Biochemist: The target is an acyl-CoA-binding protein from Comamonadaceae, with this sequence: MSDLNTAFEAAKEAALNMSERPDNQTLLKLYGLYKQGAHGDNNEPKPGFTDFVASAKWNAWNQCKGMAQDDAKQQYIDMIQELL

The starting antibody Fv, numbered sequentially along each chain, is: VH: QVKLVESGGGVVQPGRSLRLSCEASGFTFSKSFMHWVRQAPGKGLEWVAVILSNSGFTYYADSVKGRFTISRDNSKNTVFMQMDSLRAEDTAVYYCHRQTHVGKKLFSYWGQGTLVTVSS VL: DIQMTQSPSTLSASVGDRVTITCRASQSIKKWLAWYQQKAGKAPKLLIYKASSLQSGVPSRFSGSGSETDFTLTISSLQPDDVATYYCQQYNIALQTFGQGTKVEIK

Modelled complex:
């Protein structure tokens, strides 16, 4: 188990236990970075235009396309650590 | 108030085992990452292990991987360290430790330590 | 793995002297550095976090600076109560690495 993967898992858990909820724009950015770190590029079909939440999540992940998984993990960790 | 109390230290021969315990109070234990940090006599601090809060995921310093196992029992607010195949270089005071951010500030809590001596 | 190197290993100074301890990380740790004070027979005490943020209750003669790889703890006017060993610590959310320590003594 690498140091990066340990910190990535810990950042996910710390986010679940935060005392204050970040705003929706911040949560979407975190979501996109998490998905890119965990799964790589977004290859999912775009959701239907009436599903605004799913579309926002899909777009947040899609904005990370091309970013290496380890870079996304590190950005996720850094962003969570600043928010704590 | 946060309180951490270690127990289980003692004198053992090389190759033997010990199990350390740390009882915690004054915070939400089930939401907390817990650490062990050790200090050999006259030497510096060495981080040893962490156990995460939700998944129970664990991570170890290279010096103890495969020999030490950190675990927790949330119903008892207790973190454990099973130390197997002990070596002379494992002789140290072992501290239970919590280091966490709350409201942009860092908080650091330590127990009193428990001494483990590995000697022939 | 990140390595933390402190210097000096031992430091002797007079009461009132300005004392500087340095800590170098083997790779960038941004601002995620803490300083600990440890007196003989006691658990470590947090002095500074985020490289420069002073912990509540710590005297203002302590200060920290630096980022990335090079960090400094400064005691502006050394007092007898400051005799201790000082450790830097790189940290993230779950992982920690300590420097080897700097023992500070009064002449």
């Amino acid at each position: 188990m690498s140091d990066l993967n340990t910190a990535f898992e810990a950042a996910k858990e710390a986010a679940l236990n935060m005392s204050e909820r970040p705003d929706n724009q911040t949560l979407l950015k975190l979501y996109g970075l998490y998905k890119q770190g965990a799964h790589g590029d977004n290859n999912e079909p775009k959701p239907g235009f009436t599903d605004f939440v799913a579309s926002a999540k899909w777009n947040a992940w899609n904005q990370c396309k091309g970013m290496a998984q380890d870079d996304a993990k590190q950005q996720y960790i850094d962003m969570i650590q600043e928010l704590l | 108030q946060v309180k951490l109390v270690e127990s289980g230290g003692g004198v053992v021969q090389p190759g033997r085992s010990l199990r350390l315990s740390c009882e915690a109070s004054g915070f939400t234990f089930s939401k907390s990452f817990m650490h062990w940090v050790r200090q050999a006599p006259g030497k510096g601090l060495e981080w040893v292990a962490v156990i995460l809060s939700n998944s129970g995921f664990t991570y170890y310093a290279d010096s103890v991987k495969g020999r030490f196992t950190i675990s927790r029992d949330n119903s008892k607010n207790t973190v454990f360290m099973q130390m197997d195949s002990l070596r002379a270089e494992d002789t140290a005071v072992y501290y239970c430790h919590r280091q966490t951010h709350v409201g942009k500030k860092l908080f650091s809590y330590w127990g009193q330590g428990t001494l483990v001596t590995v000697s022939s | 793995d990140i390595q933390m190197t402190q210097s000096p290993s031992t430091l002797s100074a007079s009461v009132g002297d300005r004392v500087t301890i340095t800590c170098r990380a083997s790779q960038s740790i941004k601002k995620w550095l803490a300083w600990y004070q440890q007196k003989a027979g006691k658990a470590p005490k947090l002095l500074i976090y985020k490289a420069s943020s002073l912990q509540s209750g710590v005297p203002s003669r302590f200060s920290g600076s630096g980022s990335e790889t090079d960090f400094t703890l400064t005691i502006s006017s050394l007092q007898p109560d400051d005799v201790a060993t000082y450790y830097c610590q790189q940290y993230n959310i779950a992982l920690q690495t300590f420097g080897q320590g700097t023992k500070v003594e009064i002449k």

Structural biologist: All the structures and binding outcomes here are predicted by a model rather than measured.

Biochemist: What does heavy-chain Y59F do?

Structural biologist: It scores far below the parent, here the starting design. In CDR-H2, the tyrosine lies against target M1, S2, D3 and T6 and hydrogen-bonds to D3. Phenylalanine lacks the hydroxyl and keeps only T6. Heavy-chain L52 also loses target E9, while the light-chain Y91 backbone gains a bond to target Q81. The reduced contact with the target's N-terminus may explain the drop.

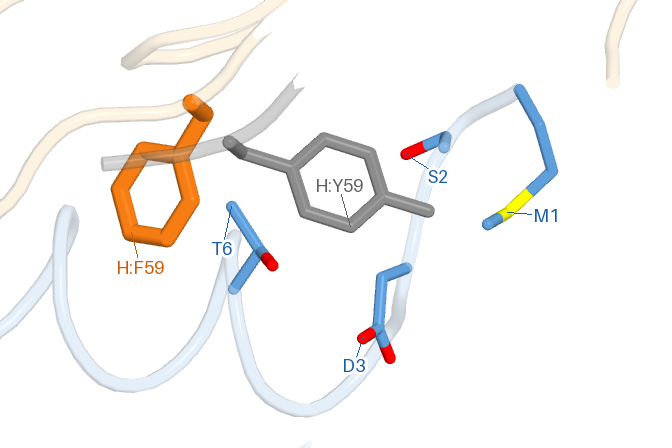
Heavy-chain Y59F is shown with the old side chain in gray, the new one in orange, and target M1, S2, D3 and T6 in blue. The close-ups each come from a single predicted structure, whose polar contacts are dashed; only those that persist from model to model count as bonds in the text.

Biochemist: And heavy-chain Y59W?

Structural biologist: That design is predicted to bind worse than the parent. Tryptophan still hydrogen-bonds to target D3 and touches M1 and T6, but no longer nestles against S2 and D3. The larger ring probably fits less closely, and tyrosine stays.

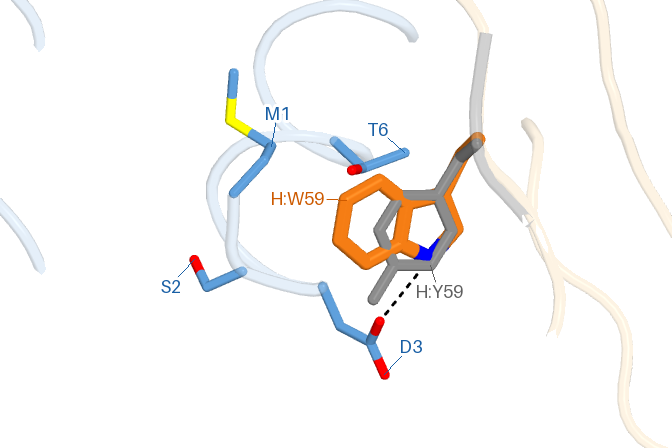
Heavy-chain Y59W is shown with target M1, S2, D3 and T6.

Biochemist: How does heavy-chain F33D fare?

Structural biologist: It comes out far behind in the prediction. The CDR-H1 phenylalanine rests on target A10 and E13, and with aspartate the model finds no reliable placement for the antibody. Removing a nonpolar ring and putting a negative charge near a glutamate could both contribute.

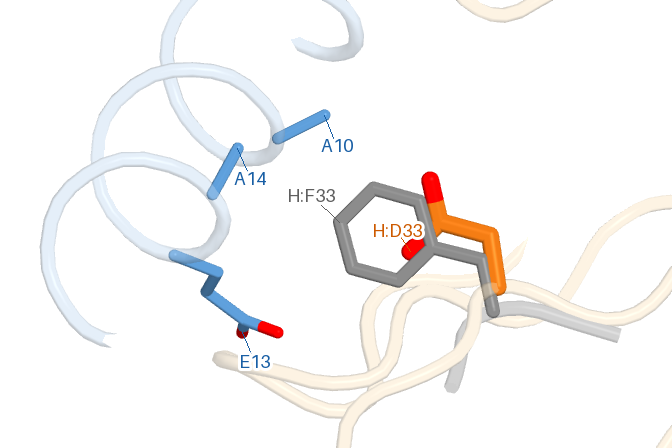
Heavy-chain F33D is overlaid on the parent's pose, with target A10, E13 and A14.

Biochemist: What about heavy-chain L52Y + heavy-chain S55T + light-chain N92W?

Structural biologist: This is expected to be a much weaker binder. In the parent, heavy-chain L52 covers target E9, A10 and E13, heavy-chain S55 hydrogen-bonds to E13, and light-chain N92 grazes target A7 and Q81. The edited complex is too uncertain to read. Every replacement is larger, so crowding is plausible, but no single edit can be blamed.

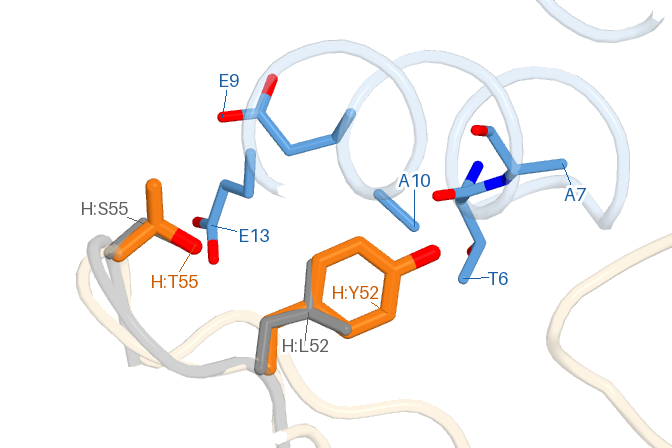
Heavy-chain L52Y + S55T is overlaid on the parent's pose, with target T6, A7, E9, A10 and E13.

Biochemist: And the combination heavy-chain F33H + N54K + F107V?

Structural biologist: It scores far below the parent, with no dependable pose. Histidine puts a more polar ring where F33 meets target A10 and E13. Heavy-chain N54 touches E13 and bonds to it through its backbone. Heavy-chain F107 has no stable target contact, though it may support CDR-H3. Their effects cannot be separated.

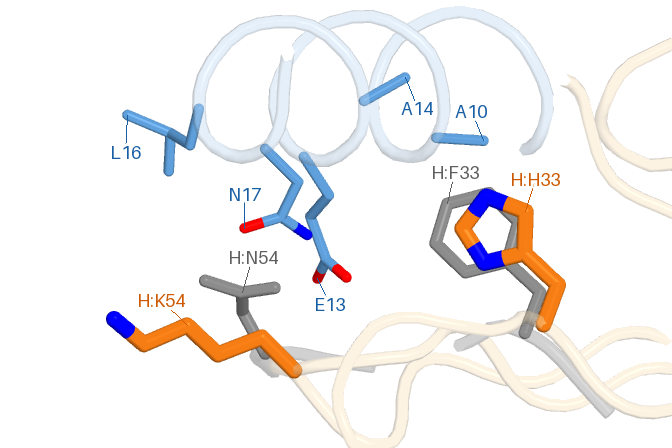
Heavy-chain N54K + F33H is overlaid on the parent's pose, with target A10, E13, A14, L16 and N17.

Biochemist: What happens with heavy-chain S55G?

Structural biologist: It is predicted to bind much worse. This CDR-H2 serine hydrogen-bonds to target E13 through both backbone and side chain. Glycine makes no lasting contact, and heavy-chain K31 also stops resting against target N17. The hydroxyl probably helps hold the glutamate, and glycine may loosen the loop as well.

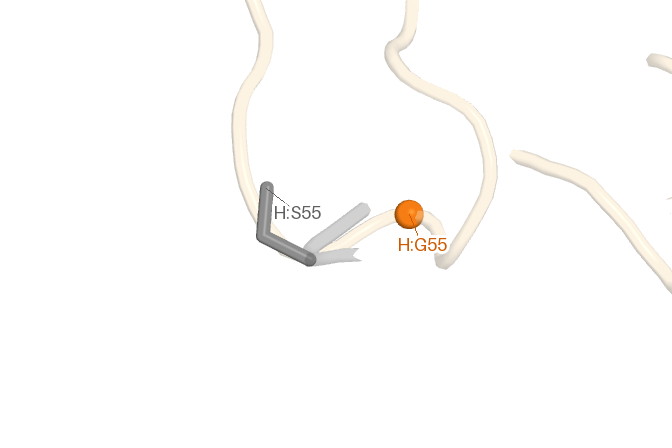
Heavy-chain S55G is shown with the parent overlaid on the new pose.

Biochemist: How about light-chain K30N?

Structural biologist: The prediction puts it far behind. The CDR-L1 lysine forms a salt bridge with target D78, whereas the asparagine design has no trustworthy pose. A shorter, neutral side chain cannot make that charge pair, which suggests the bridge helps position the light chain.

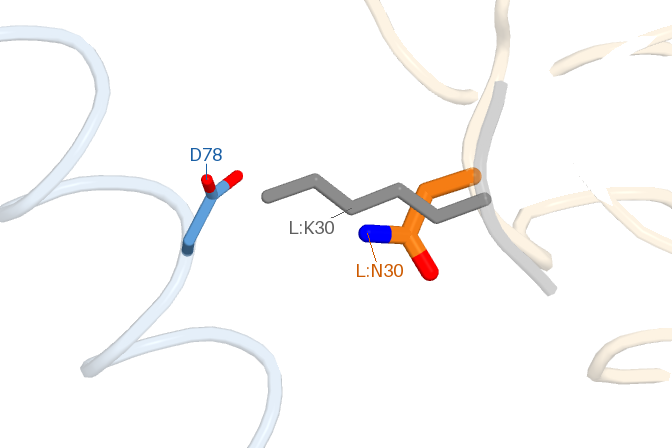
Light-chain K30N is overlaid on the parent's pose, with target D78.

Biochemist: What does light-chain Y91R give?

Structural biologist: A design expected to be a far weaker binder. The CDR-L3 tyrosine only brushes target Q81, yet with arginine the model cannot settle on a complex. That faint contact does not explain the result. The ring may instead support the neighbouring antibody loops.

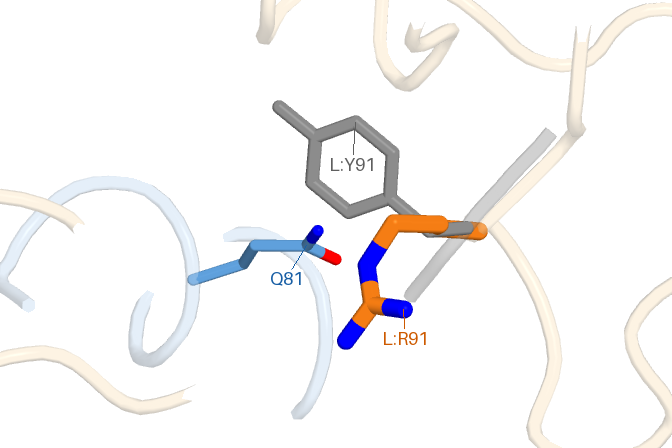
Light-chain Y91R is overlaid on the parent's pose, with target Q81.

Biochemist: And heavy-chain H101Y?

Structural biologist: It scores far below the parent. The CDR-H3 histidine sits against L84, the target's C-terminal residue, and tyrosine leaves the binding mode uncertain. Both are aromatic, but the longer tyrosine may not fit the space.

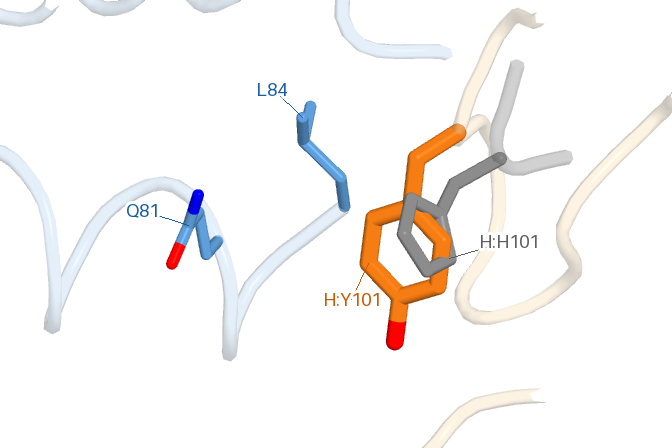
Heavy-chain H101Y is shown with target Q81 and L84.

Biochemist: Where does light-chain I93W land?

Structural biologist: Far behind in the prediction, so the starting design remains the parent. This CDR-L3 isoleucine reaches target A10 and A11 on one helix and I80, Q81 and L84 toward the end of another. Tryptophan yields no convincing pose, probably because its broad, rigid ring is too big for that largely nonpolar groove.

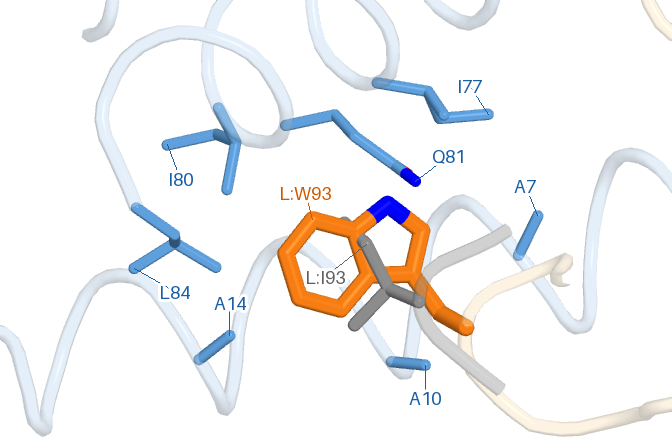
Light-chain I93W is shown with target A7, A10, A14, I77, I80, Q81 and L84.

Biochemist: What about heavy-chain G103F?

Structural biologist: It is predicted to bind better and becomes the parent. Glycine at this CDR-H3 position has no consistent contact, while phenylalanine lies against target S19 and E20 in a loop. Those residues are polar, but their backbone and side-chain carbons offer a surface for a ring. The gain likely comes from extending the interface at its edge.

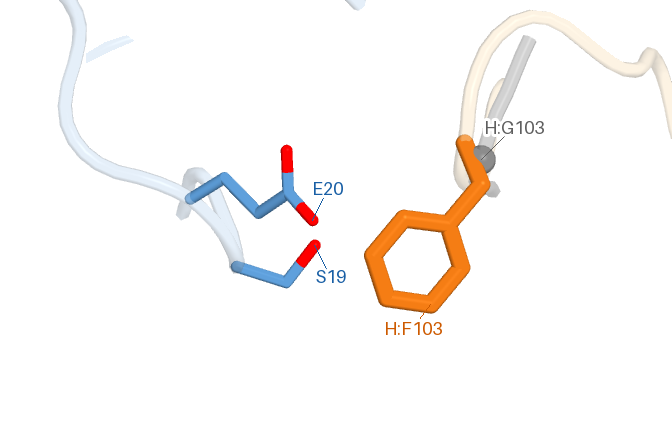
Heavy-chain G103F is shown with target S19 and E20.

Biochemist: On that parent, how does light-chain A94V do?

Structural biologist: It scores below the parent and is dropped. The CDR-L3 alanine just grazes target A10, and valine makes fuller contact with T6 and A10. However, heavy-chain Y59 loses its contacts with target S2 and D3, including the hydrogen bond. The extra bulk may gain local contact at the expense of the fit nearby.

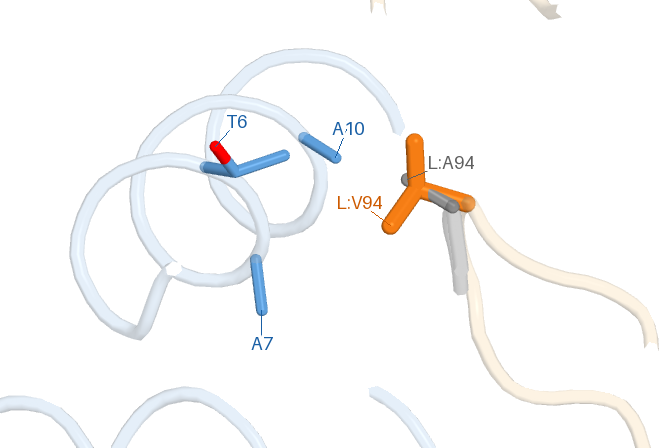
Light-chain A94V is shown with target T6, A7 and A10.

Biochemist: And light-chain N92S?

Structural biologist: It comes out about level in the prediction, so the parent is unchanged. Asparagine lightly touches target A7 and Q81, and serine brushes only Q81. Neither seems to contribute much directly from this spot in CDR-L3.

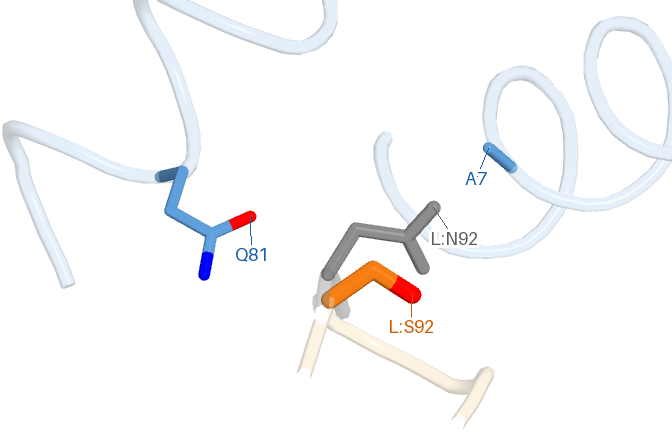
Light-chain N92S is shown with target A7 and Q81.

Biochemist: What happens with heavy-chain K31Q?

Structural biologist: It scores about the same as the parent and is not kept. Both lysine and glutamine lean on target N17 from CDR-H1. That suggests a long, flexible side chain can serve here without a positive charge.

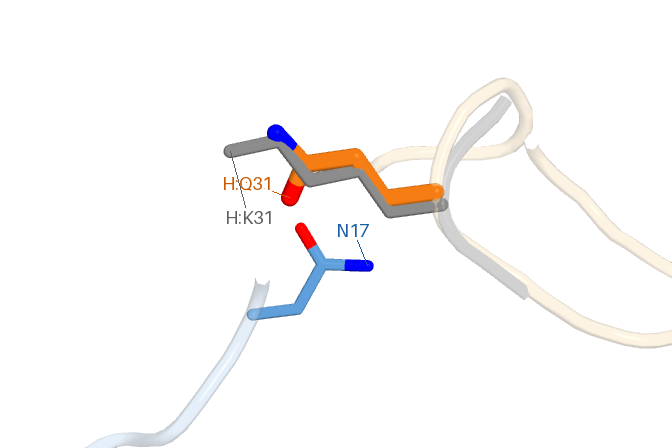
Heavy-chain K31Q is shown with target N17.

Biochemist: How does heavy-chain S53F + F57L + Y59M fare?

Structural biologist: It is expected to be a stronger binder, and all three CDR-H2 edits carry forward. F53 gives up serine's side-chain hydrogen bond to target E13, keeps the backbone one, and lays its ring on E13 and L16. Heavy-chain L57 touches target T6, where the parent's phenylalanine touches M1. Heavy-chain M59 stays against target D3 and T6 but loses S2 and the hydrogen bond to D3, so that bond is dispensable in this setting.

Elsewhere, heavy-chain F33 gains target A14, heavy-chain K31 no longer leans on target N17, and light-chain L95 leaves target T6. New nonpolar contact along the helix may outweigh the losses, but the credit belongs to the combination.

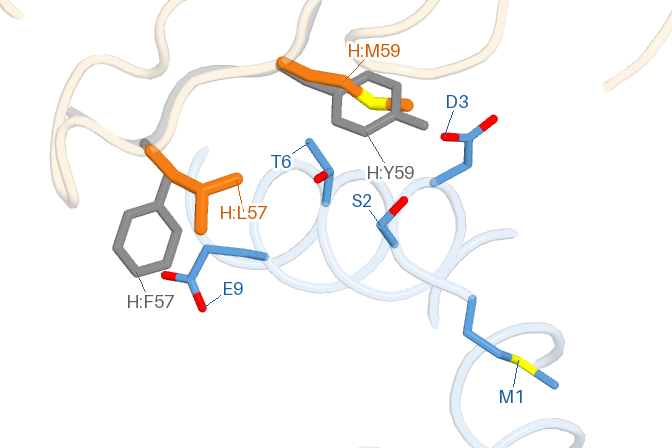
Heavy-chain Y59M + F57L is shown with target M1, S2, D3, T6 and E9.

Biochemist: What does heavy-chain F33G do?

Structural biologist: It is predicted to bind far worse. The ring now spans target A10, E13 and A14, and with glycine no reliable complex emerges. Together with the aspartate design and the combination containing histidine, this points to a need for a large nonpolar surface here.

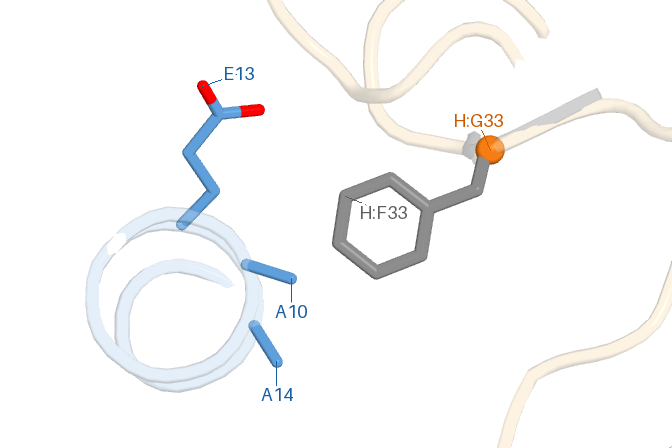
Heavy-chain F33G is overlaid on the parent's pose, with target A10, E13 and A14.

Biochemist: And light-chain N92S on the current parent?

Structural biologist: It comes out ahead in the prediction and is kept. As before, serine skims target Q81 and loses the faint contact with A7. This time light-chain D1, in the framework, also ceases to sit near target D3. Less repulsion between those acids might help, but the local contacts do not explain why the same edit is neutral in the earlier parent.

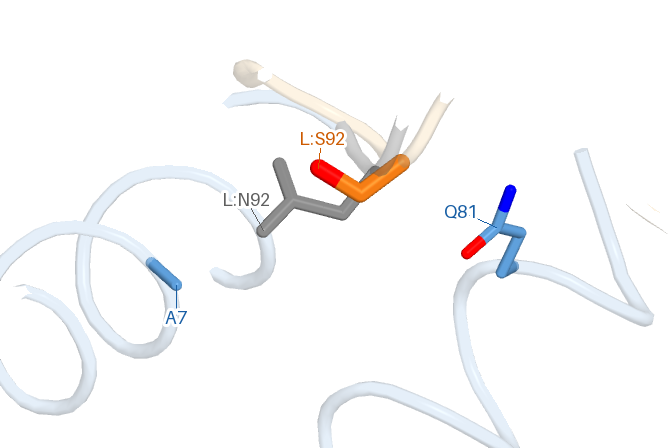
Light-chain N92S is shown with target A7 and Q81.

Biochemist: What about heavy-chain K31V?

Structural biologist: That scores far below the parent, so lysine stays. Its backbone hydrogen-bonds to target N17 in this parent, and the valine design cannot be placed with confidence. Since glutamine is tolerated in an earlier parent, lost charge is a less likely cause than valine's branching next to the backbone, which may distort the loop.

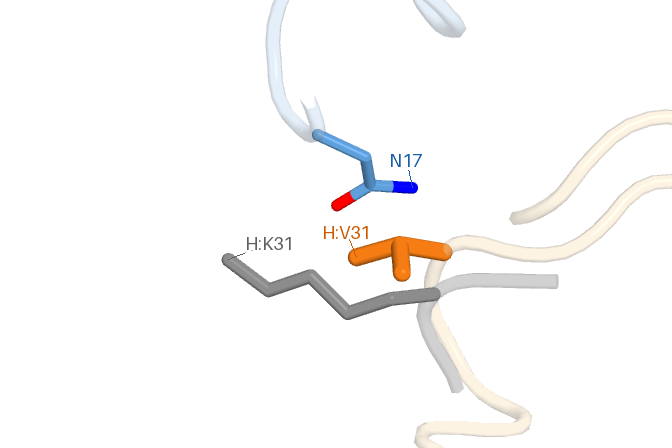
Heavy-chain K31V is overlaid on the parent's pose, with target N17.

Biochemist: Which design is best overall?

Structural biologist: The one carrying heavy-chain S53F + F57L + Y59M + G103F and light-chain N92S. It is predicted to bind far better than the start, with a confidently modelled interface. Its sequence is: VH: QVKLVESGGGVVQPGRSLRLSCEASGFTFSKSFMHWVRQAPGKGLEWVAVILFNSGLTMYADSVKGRFTISRDNSKNTVFMQMDSLRAEDTAVYYCHRQTHVFKKLFSYWGQGTLVTVSS VL: DIQMTQSPSTLSASVGDRVTITCRASQSIKKWLAWYQQKAGKAPKLLIYKASSLQSGVPSRFSGSGSETDFTLTISSLQPDDVATYYCQQYSIALQTFGQGTKVEIK

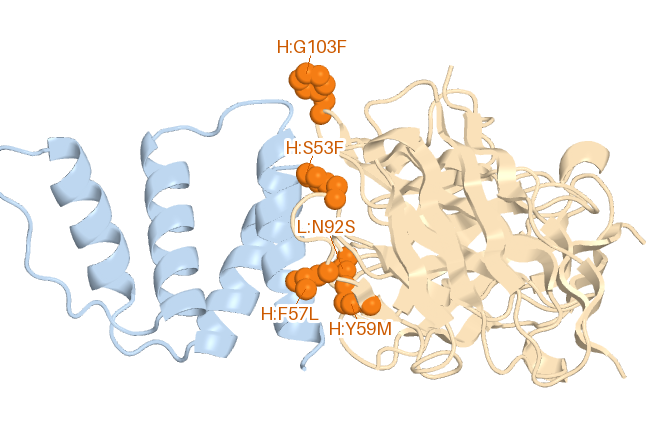
The whole final complex is shown with the target in pale blue, the binder in pale orange, and side chains that differ from the start as orange spheres.

Biochemist: So what does this target want from a binder?

Structural biologist: The predictions favor well-fitted nonpolar side chains on its helices: heavy-chain F33 over target A10, E13 and A14, and light-chain I93 in the groove between target A10 and I80. They also favor polar partners for its acidic residues. Heavy-chain S55 and the backbone of heavy-chain positions 53 to 55 hydrogen-bond to target E13, and light-chain K30 pairs with target D78. Light-chain K31 and W32 meet target E82, though no edit tests them.

The room for gains appears to lie around that core. The predictions favor a ring at heavy-chain 103 against target S19 and E20, the nonpolar set of heavy-chain F53, L57 and M59 along the first helix, and, alongside that set, a small serine at light-chain 92.

They argue against removing the heavy-chain F33 ring, the heavy-chain S55 hydroxyl or the light-chain K30 charge, and against extra bulk at heavy-chain 101 or light-chain 93 and 94. They also disfavor valine at heavy-chain 31 and arginine at light-chain 91, where the side chain may matter more for loop shape than for touching the target.